The target is a glycosyltransferase family 2 protein from Porphyromonas somerae, possibly just one domain of it.

Target sequence: MVKSTNRMNTTKLLSIIIPAYNVAPYIGKCLDSCLNQDIPHEHYEIIVVDDGSKDDTALVVKQYCNEYPNISYHYQETVAHSSLGVLV

Starting nanobody, numbered sequentially along the chain: QVQLVESGGRLVQTGGSLRLSCAASGDISSLRTMGWFRQAPGKEREFVAAIRLRGGFTYYADSVAGRFTISRDNAKNTVALQMNSLKPEDTAIYYCAAGVLPFSEESYRYWGQGTQVTVSS

A model of the two together, with the target as the first chain:
Amino acid sequence: MVKSTNRMNTTKLLSIIIPAYNVAPYIGKCLDSCLNQDIPHEHYEIIVVDDGSKDDTALVVKQYCNEYPNISYHYQETVAHSSLGVLV
Amino acid sequence: QVQLVESGGRLVQTGGSLRLSCAASGDISSLRTMGWFRQAPGKEREFVAAIRLRGGFTYYADSVAGRFTISRDNAKNTVALQMNSLKPEDTAIYYCAAGVLPFSEESYRYWGQGTQVTVSS
């Protein structure tokens, strides 16, 4: 079953993983560098892992996700305060 | 096929304000970003500010954040740069540019001729 119109013909050559924490002023420059490659965007992915930012990091990255389907954003809470009620 | 014309550059005193304007003509449908760069004498051209054409999200260089504001009038394809609290180090030729990636100078395919801003002590 196909979830995307171009999934059957697209082979990812690499995944670029970007850990991010309070990098709103810098993350746009980083993403521009990753996007400015000789490889068609459908052949690689950029995965931003937000390690609990408190600034506008998420807002900046989501503007890129709206324009570039090969970028994804994942938020994760820092371990020290990750709802430690689960530690029951 | 796209033409950009800057206006508004002039001499101002330290602490003053100035508004630059950039009018775009032609087909901008393939573009995603408009922005401003500046070049001081003897220095390389540097990024100042950019605005996404879809959604209007803005980006600023650290050296101008909080002092400069980029805005867009979609009805007229005009981008403006409001410059407040000007300093002598803001003296430069300011270029309007249009392209794809906000921080990648290479992705800006169209450039204006520039407008001189001079900030006196």

Nothing here has been tested at the bench, and all structures and outcomes are computational predictions.

## Step 1: Arg32

The binder's Arg32, in CDR1, forms a salt bridge with target Glu67 and hydrogen-bonds to its backbone. How does the mutation R32I fare?

Predicted binding is sharply reduced, and the starting design remains the incumbent. No reliable pose emerges, probably because isoleucine has neither arginine's reach nor its hydrogen-bond donors.

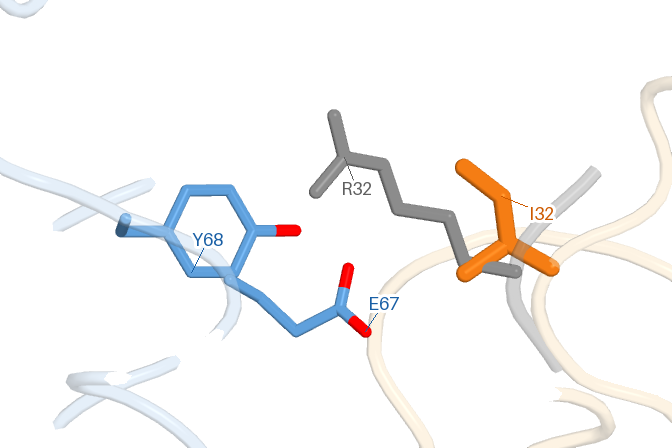
R32I overlaid on the earlier pose near target Glu67 and Tyr68, with the old side chain gray, the new one orange and target residues blue. In every panel, a dashed line is a polar contact in that particular model; a bond that most other predictions lack is treated as absent in the text.

## Step 2: Arg32 and Arg54

Like Arg32, the binder's Arg54 in CDR2 pairs with target Glu67. What does R32T/R54K do?

The modelled interface deteriorates badly, leaving the binder's placement uncertain. Lysine keeps its charge, but threonine may be too short to replace Arg32. The individual effects cannot be separated.

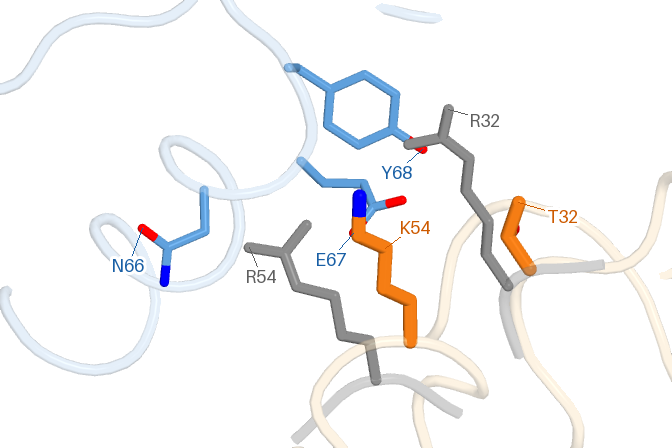
R32T/R54K with target Asn66, Glu67 and Tyr68.

## Step 3: Arg32

Methionine is long and flexible, like the arginine bonded to target Glu67. What follows from R32M?

It is expected to hurt greatly, again with no dependable pose. Length alone seems insufficient, which points to arginine's polar tip as the useful feature.

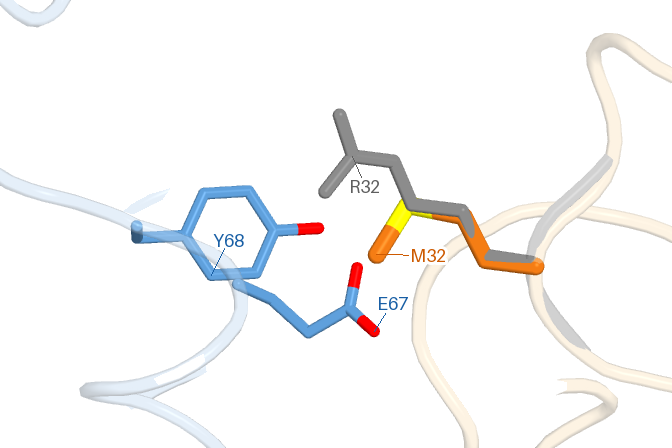
R32M overlaid on the earlier pose near target Glu67 and Tyr68.

## Step 4: Arg52 and Phe103

The binder's Arg52 rests against target Gln63. In CDR3, Phe103 lies on target Gly28, Lys29 and Asp32, and its backbone hydrogen-bonds to that aspartate. What happens when R52F/F103R swaps their chemistries?

The swap is predicted to be strongly deleterious, and no convincing complex forms. Arginine may fit poorly on the flat patch at target Gly28, beside a positive lysine, though either mutation could be responsible.

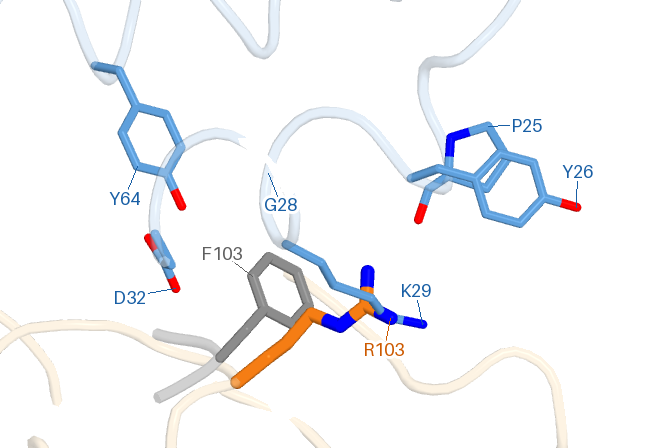
F103R overlaid on the earlier pose near target Pro25, Tyr26, Gly28, Lys29, Asp32 and Tyr64.

## Step 5: Glu106

Glu106, in the binder's CDR3, only grazes target Asn36. What comes of shortening it with E106D?

Predicted binding is improved, and this variant becomes the incumbent. Asp106 hydrogen-bonds to target Asn36, perhaps because the shorter side chain holds its carboxylate in a better position.

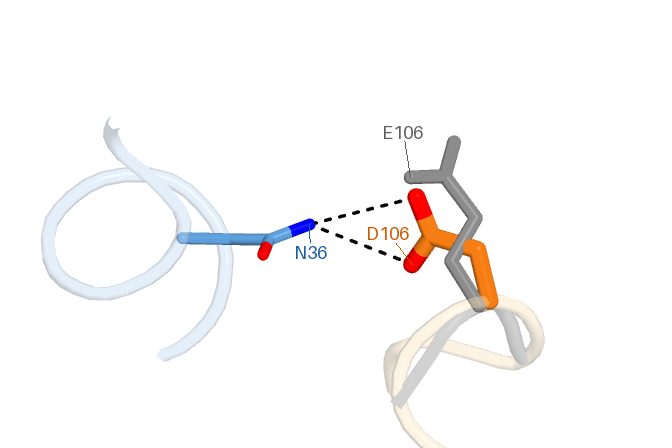
E106D with target Asn36.

## Step 6: Arg52 and Val100

In the incumbent, Arg52 lies against target Gln63 and Tyr64, while Val100 in CDR3 has little contact with target Tyr68. How does R52F/V100D compare?

The modelled interface improves, and both mutations carry forward. Phe52 spreads across target Gln63, Tyr64, Glu67 and Tyr68, while Asp100 hydrogen-bonds to Tyr68 through backbone and side chain. The binder's Arg32 and Pro102 also gain packing on target Glu67 and Tyr64, respectively.

A ring plausibly suits these tyrosines, and a carboxylate can accept a hydroxyl's hydrogen bond, but the credit belongs to the pair. Since Phe52 is tolerated here, F103R becomes the likelier cause of the loss in step 4.

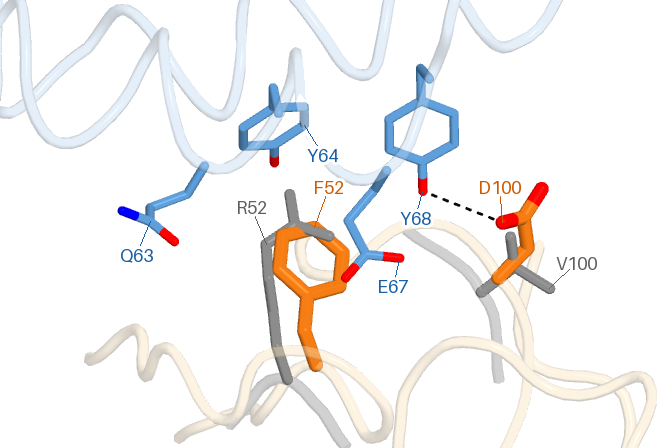
R52F/V100D with target Gln63, Tyr64, Glu67 and Tyr68.

## Step 7: Phe57 and Ser104

The binder's Phe57, in CDR2, leans on target Leu59 and Gln63, and the backbone of Ser104, in CDR3, hydrogen-bonds to target Asp32. What is the effect of F57N/S104T?

The pair is predicted to be beneficial and joins the incumbent. Asn57 both touches and hydrogen-bonds to target Gln63, and Thr104 adds a side-chain bond to target Asp32. The binder's Gly55 backbone now bonds to target Glu67, and its Tyr59 to target Gln63.

Arg32 loses its salt bridge and packing with target Glu67 but keeps the bond to its backbone. The new hydrogen bonds apparently outweigh that loss.

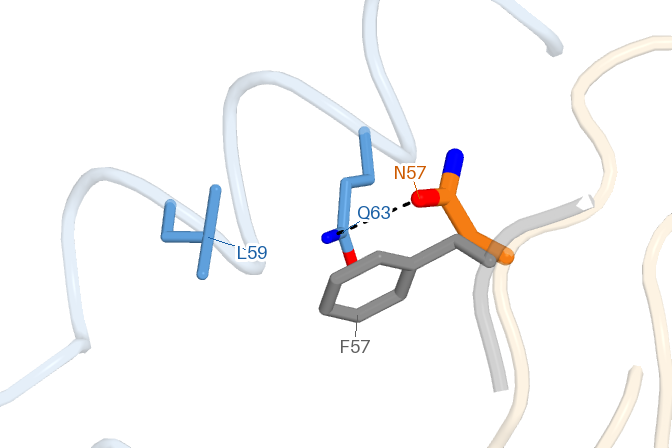
F57N with target Leu59 and Gln63.

## Step 8: Thr33 and Pro102

The binder's Thr33 makes no lasting contact with the target, whereas Pro102 sits against target Tyr64. Where does T33S/P102E lead?

Predicted binding falls steeply, with no trustworthy pose. Glutamate replaces a rigid, nonpolar ring with a flexible acid near target Asp32, a plausible cause, although T33S may contribute.

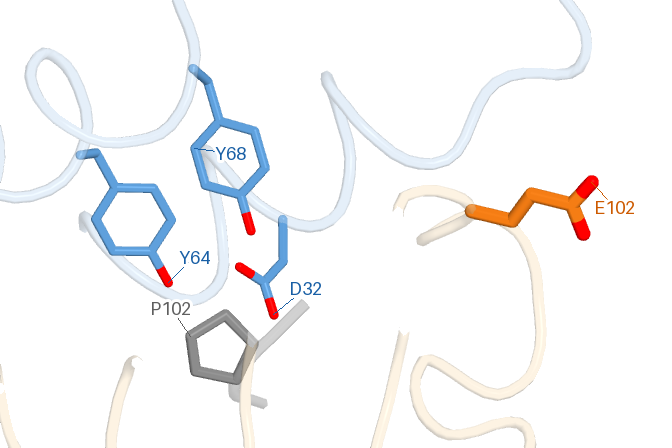
P102E overlaid on the earlier pose near target Asp32, Tyr64 and Tyr68.

## Step 9: Thr33 and Arg54

Arg54 now only brushes target Glu67, and Thr33 has no regular partner. What do the prolines of T33P/R54P bring?

The modelled interface deteriorates greatly. The binder adopts a different pose, with Pro54 against target Gln63, Tyr64 and Glu67 and Pro33 still without steady contact. Proline restricts the backbone, so either mutation might reshape its loop.

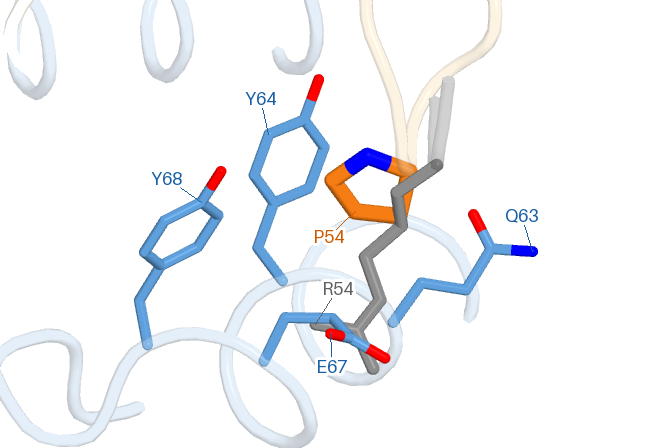
R54P with target Gln63, Tyr64, Glu67 and Tyr68, the old binder overlaid on the new pose.

## Step 10: Tyr59

The binder's Tyr59, in CDR2, hydrogen-bonds to target Gln63 and rests on target Tyr64. How does Y59K perform?

This mutation is expected to hurt severely, and the binder finds no clear placement. Lysine can donate hydrogen bonds, so the missing ring or the added charge is the likelier problem.

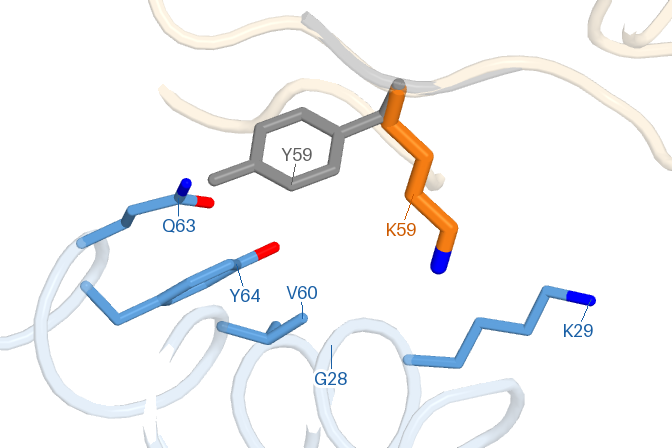
Y59K overlaid on the earlier pose near target Gly28, Lys29, Val60, Gln63 and Tyr64.

## Step 11: Phe52 and Asp106

In the incumbent, Phe52 covers target Tyr64, Glu67 and Tyr68, while Asp106 is by now only marginally in touch with target Asn36. What results from F52I/D106F?

Predicted binding is much reduced, and the pose is unresolved. Isoleucine may cover the tyrosines poorly, or phenylalanine may be a poor neighbor for the polar asparagine.

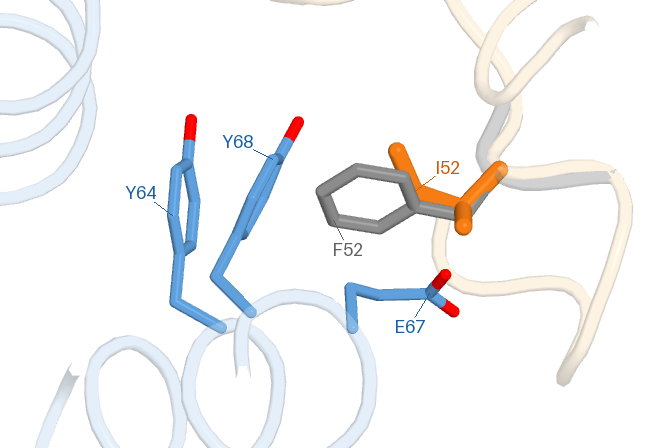
F52I overlaid on the earlier pose near target Tyr64, Glu67 and Tyr68.

## Step 12: Arg54 and Leu101

Leu101, in the binder's CDR3, nestles among target Asp32, Leu35, Asn36 and Tyr68, and Arg54 skims target Glu67. How does R54N/L101K turn out?

The combination is predicted to be highly deleterious. Asn54 stays marginal, Lys101 keeps the other contacts but loses target Tyr68, and the Gly55 bond to target Glu67 disappears. Despite the nearby aspartate, this partly hydrophobic site may prefer leucine, though R54N is not ruled out.

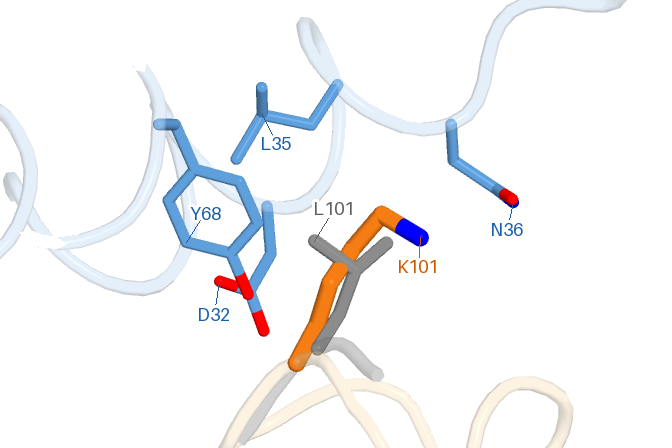
L101K with target Asp32, Leu35, Asn36 and Tyr68.

## Step 13: Phe52

F52L alone puts an aliphatic side chain where the ring meets target Tyr64, Glu67 and Tyr68. What does that change?

The modelled interface deteriorates markedly. Leu52 scarcely reaches target Tyr68, and the binder loses the hydrogen bonds from Gly55 to target Glu67 and from Asp100's side chain to target Tyr68. Arg32 regains packing on Glu67, which does not compensate. Hydrophobicity alone seems insufficient, and the larger ring probably supports its neighbors' contacts too.

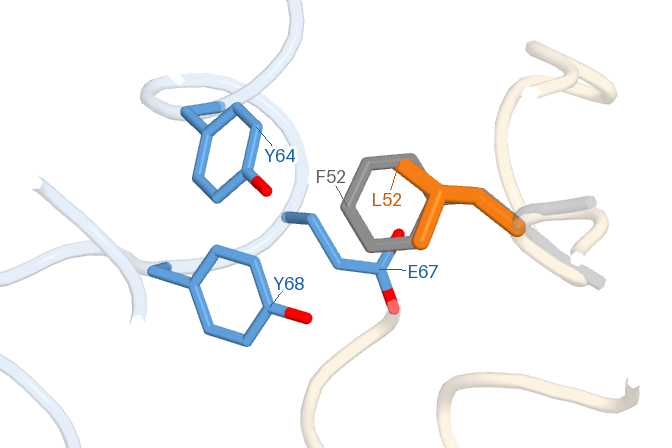
F52L with target Tyr64, Glu67 and Tyr68.

## Step 14: Asn57 and Tyr59

The binder's Asn57 and Tyr59 both hydrogen-bond to target Gln63, and Tyr59 also lies on target Tyr64. What is the result of N57T/Y59G?

Predicted binding is reduced, though less drastically than with Y59K. Thr57 bonds to target Gln63 and touches target Val60, but Gly59 makes no stable contact. Arg32 recovers its salt bridge and packing with target Glu67, Phe52 trades target Tyr68 for Gln63, and the Gly55 bond is lost. As threonine stays well engaged, the missing tyrosine is the more probable cause.

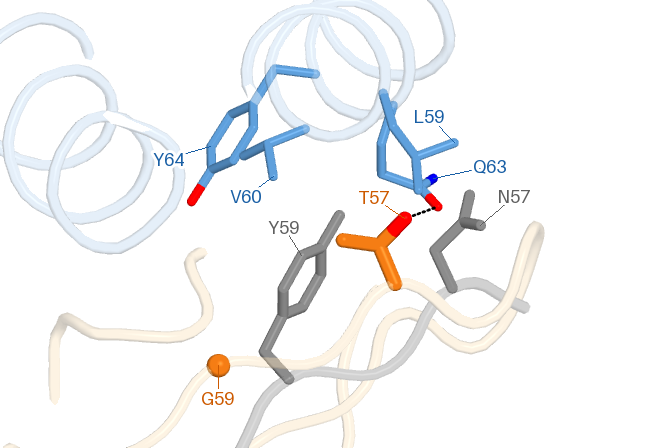
N57T/Y59G with target Leu59, Val60, Gln63 and Tyr64.

## Step 15: Gly55 and Leu101

The backbone of the binder's Gly55 bonds to target Glu67, and Leu101 fits among target Asp32, Leu35, Asn36 and Tyr68. What happens with G55F/L101I?

The pair is expected to hurt badly, and no credible pose remains. The CDR2 turn may need glycine's backbone freedom, or isoleucine's earlier branch may fit leucine's site poorly.

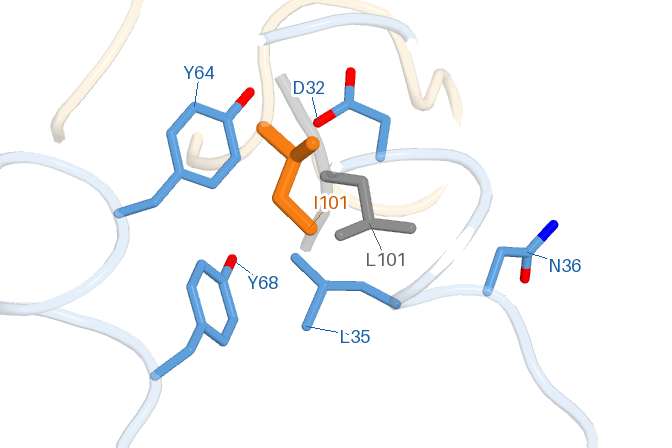
L101I with target Asp32, Leu35, Asn36, Tyr64 and Tyr68.

## Step 16: Phe52

F52A trims the side chain lying on target Tyr64, Glu67 and Tyr68 to a methyl group. How does the design respond?

Predicted binding drops sharply. Ala52 hardly reaches target Glu67, and although Asn57 gains a bond to the backbone of target Gln63, the binder's Gly55, Tyr59 and Asp100 lose hydrogen bonds. As with leucine, a smaller residue here appears to unsettle the surrounding network.

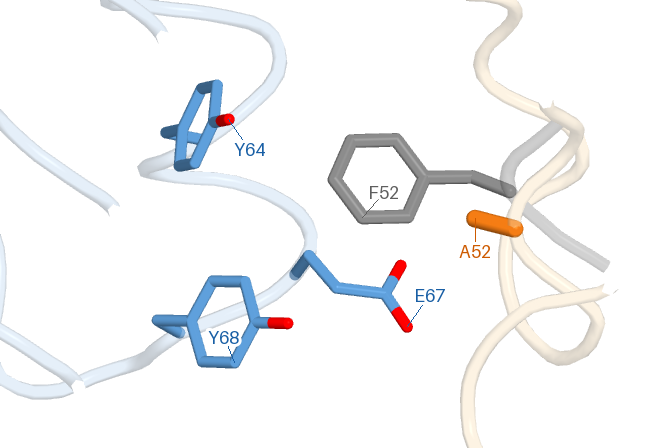
F52A with target Tyr64, Glu67 and Tyr68.

## Step 17: Leu101 and Pro102

Together, the binder's Leu101 and Pro102 cover target Asp32, Leu35, Asn36, Tyr64 and Tyr68. What do the amides of L101N/P102N do there?

The modelled interface deteriorates severely, with no well-defined pose. Polar side chains probably match the target's leucine and tyrosine rings poorly, and removing proline may loosen CDR3.

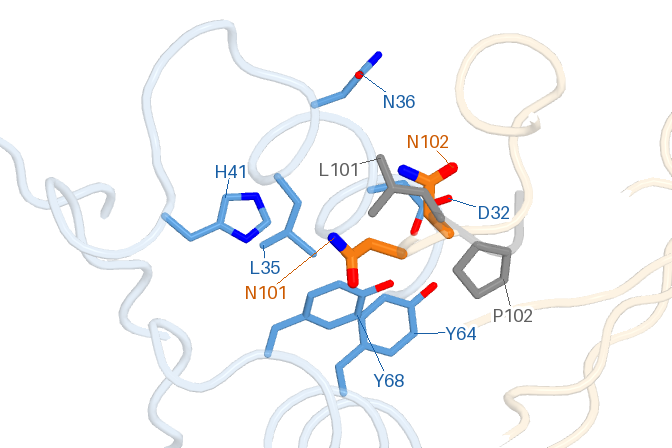
L101N/P102N overlaid on the earlier pose near target Asp32, Leu35, Asn36, His41, Tyr64 and Tyr68.

## Step 18: Thr33 and Thr104

The binder's Thr104 bonds to target Asp32 through backbone and side chain, while Thr33 has no consistent target contact. How does T33A/T104D fare?

It is predicted to be strongly deleterious. Asp104 keeps the backbone bond, but its side chain bonds to target Asn36 instead. Tyr59 loses its packing on target Tyr64, and Asp100 its side-chain bond to target Tyr68. Repulsion between Asp104 and target Asp32 is a likely reason, though Ala33, still without steady contact, could act indirectly.

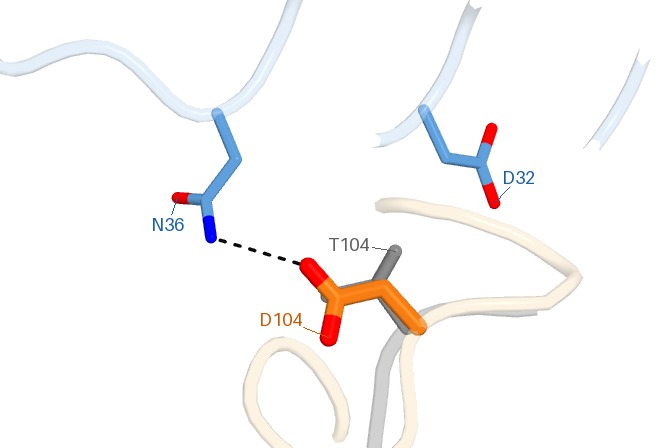
T104D with target Asp32 and Asn36.

## What this target wants

The best design is the incumbent from step 7, carrying R52F/F57N/V100D/S104T/E106D. Its modelled interface is confident, and predicted binding is greatly improved over the start.

Final sequence: QVQLVESGGRLVQTGGSLRLSCAASGDISSLRTMGWFRQAPGKEREFVAAIFLRGGNTYYADSVAGRFTISRDNAKNTVALQMNSLKPEDTAIYYCAAGDLPFTEDSYRYWGQGTQVTVSS

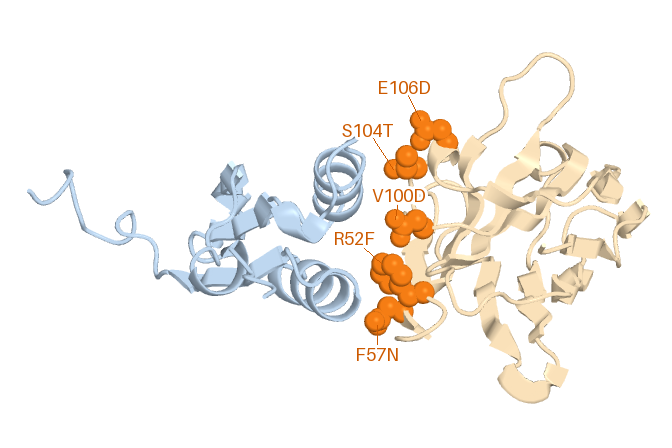
The whole final complex, with the target pale blue, the binder pale orange and side chains that differ from the start as orange spheres.

The predictions favor a binder that covers target Tyr64 and Tyr68 with rings and nonpolar side chains, then hydrogen-bonds to the surrounding Asp32, Gln63 and Glu67. The clearest evidence, from single mutations, supports arginine at binder position 32, phenylalanine over smaller aliphatic residues at 52, and tyrosine at 59. Aspartate is also preferred to glutamate at 106, though its final contact is slight.

Paired mutations give less certain guidance. In CDR2, the predictions favor glycine at 55 and a small polar residue at 57, facing target Gln63. In CDR3, they favor aspartate at 100 for target Tyr68, leucine at 101 against target Leu35 and Tyr68, proline at 102 on target Tyr64, phenylalanine at 103 over target Gly28 and Lys29, and threonine at 104 for target Asp32.

They disfavor replacing Arg32 with a nonpolar residue, shrinking Phe52, removing the Tyr59 ring, putting charged or polar side chains at 101 to 103, placing an acid at 104, and introducing prolines at 33 and 54 together.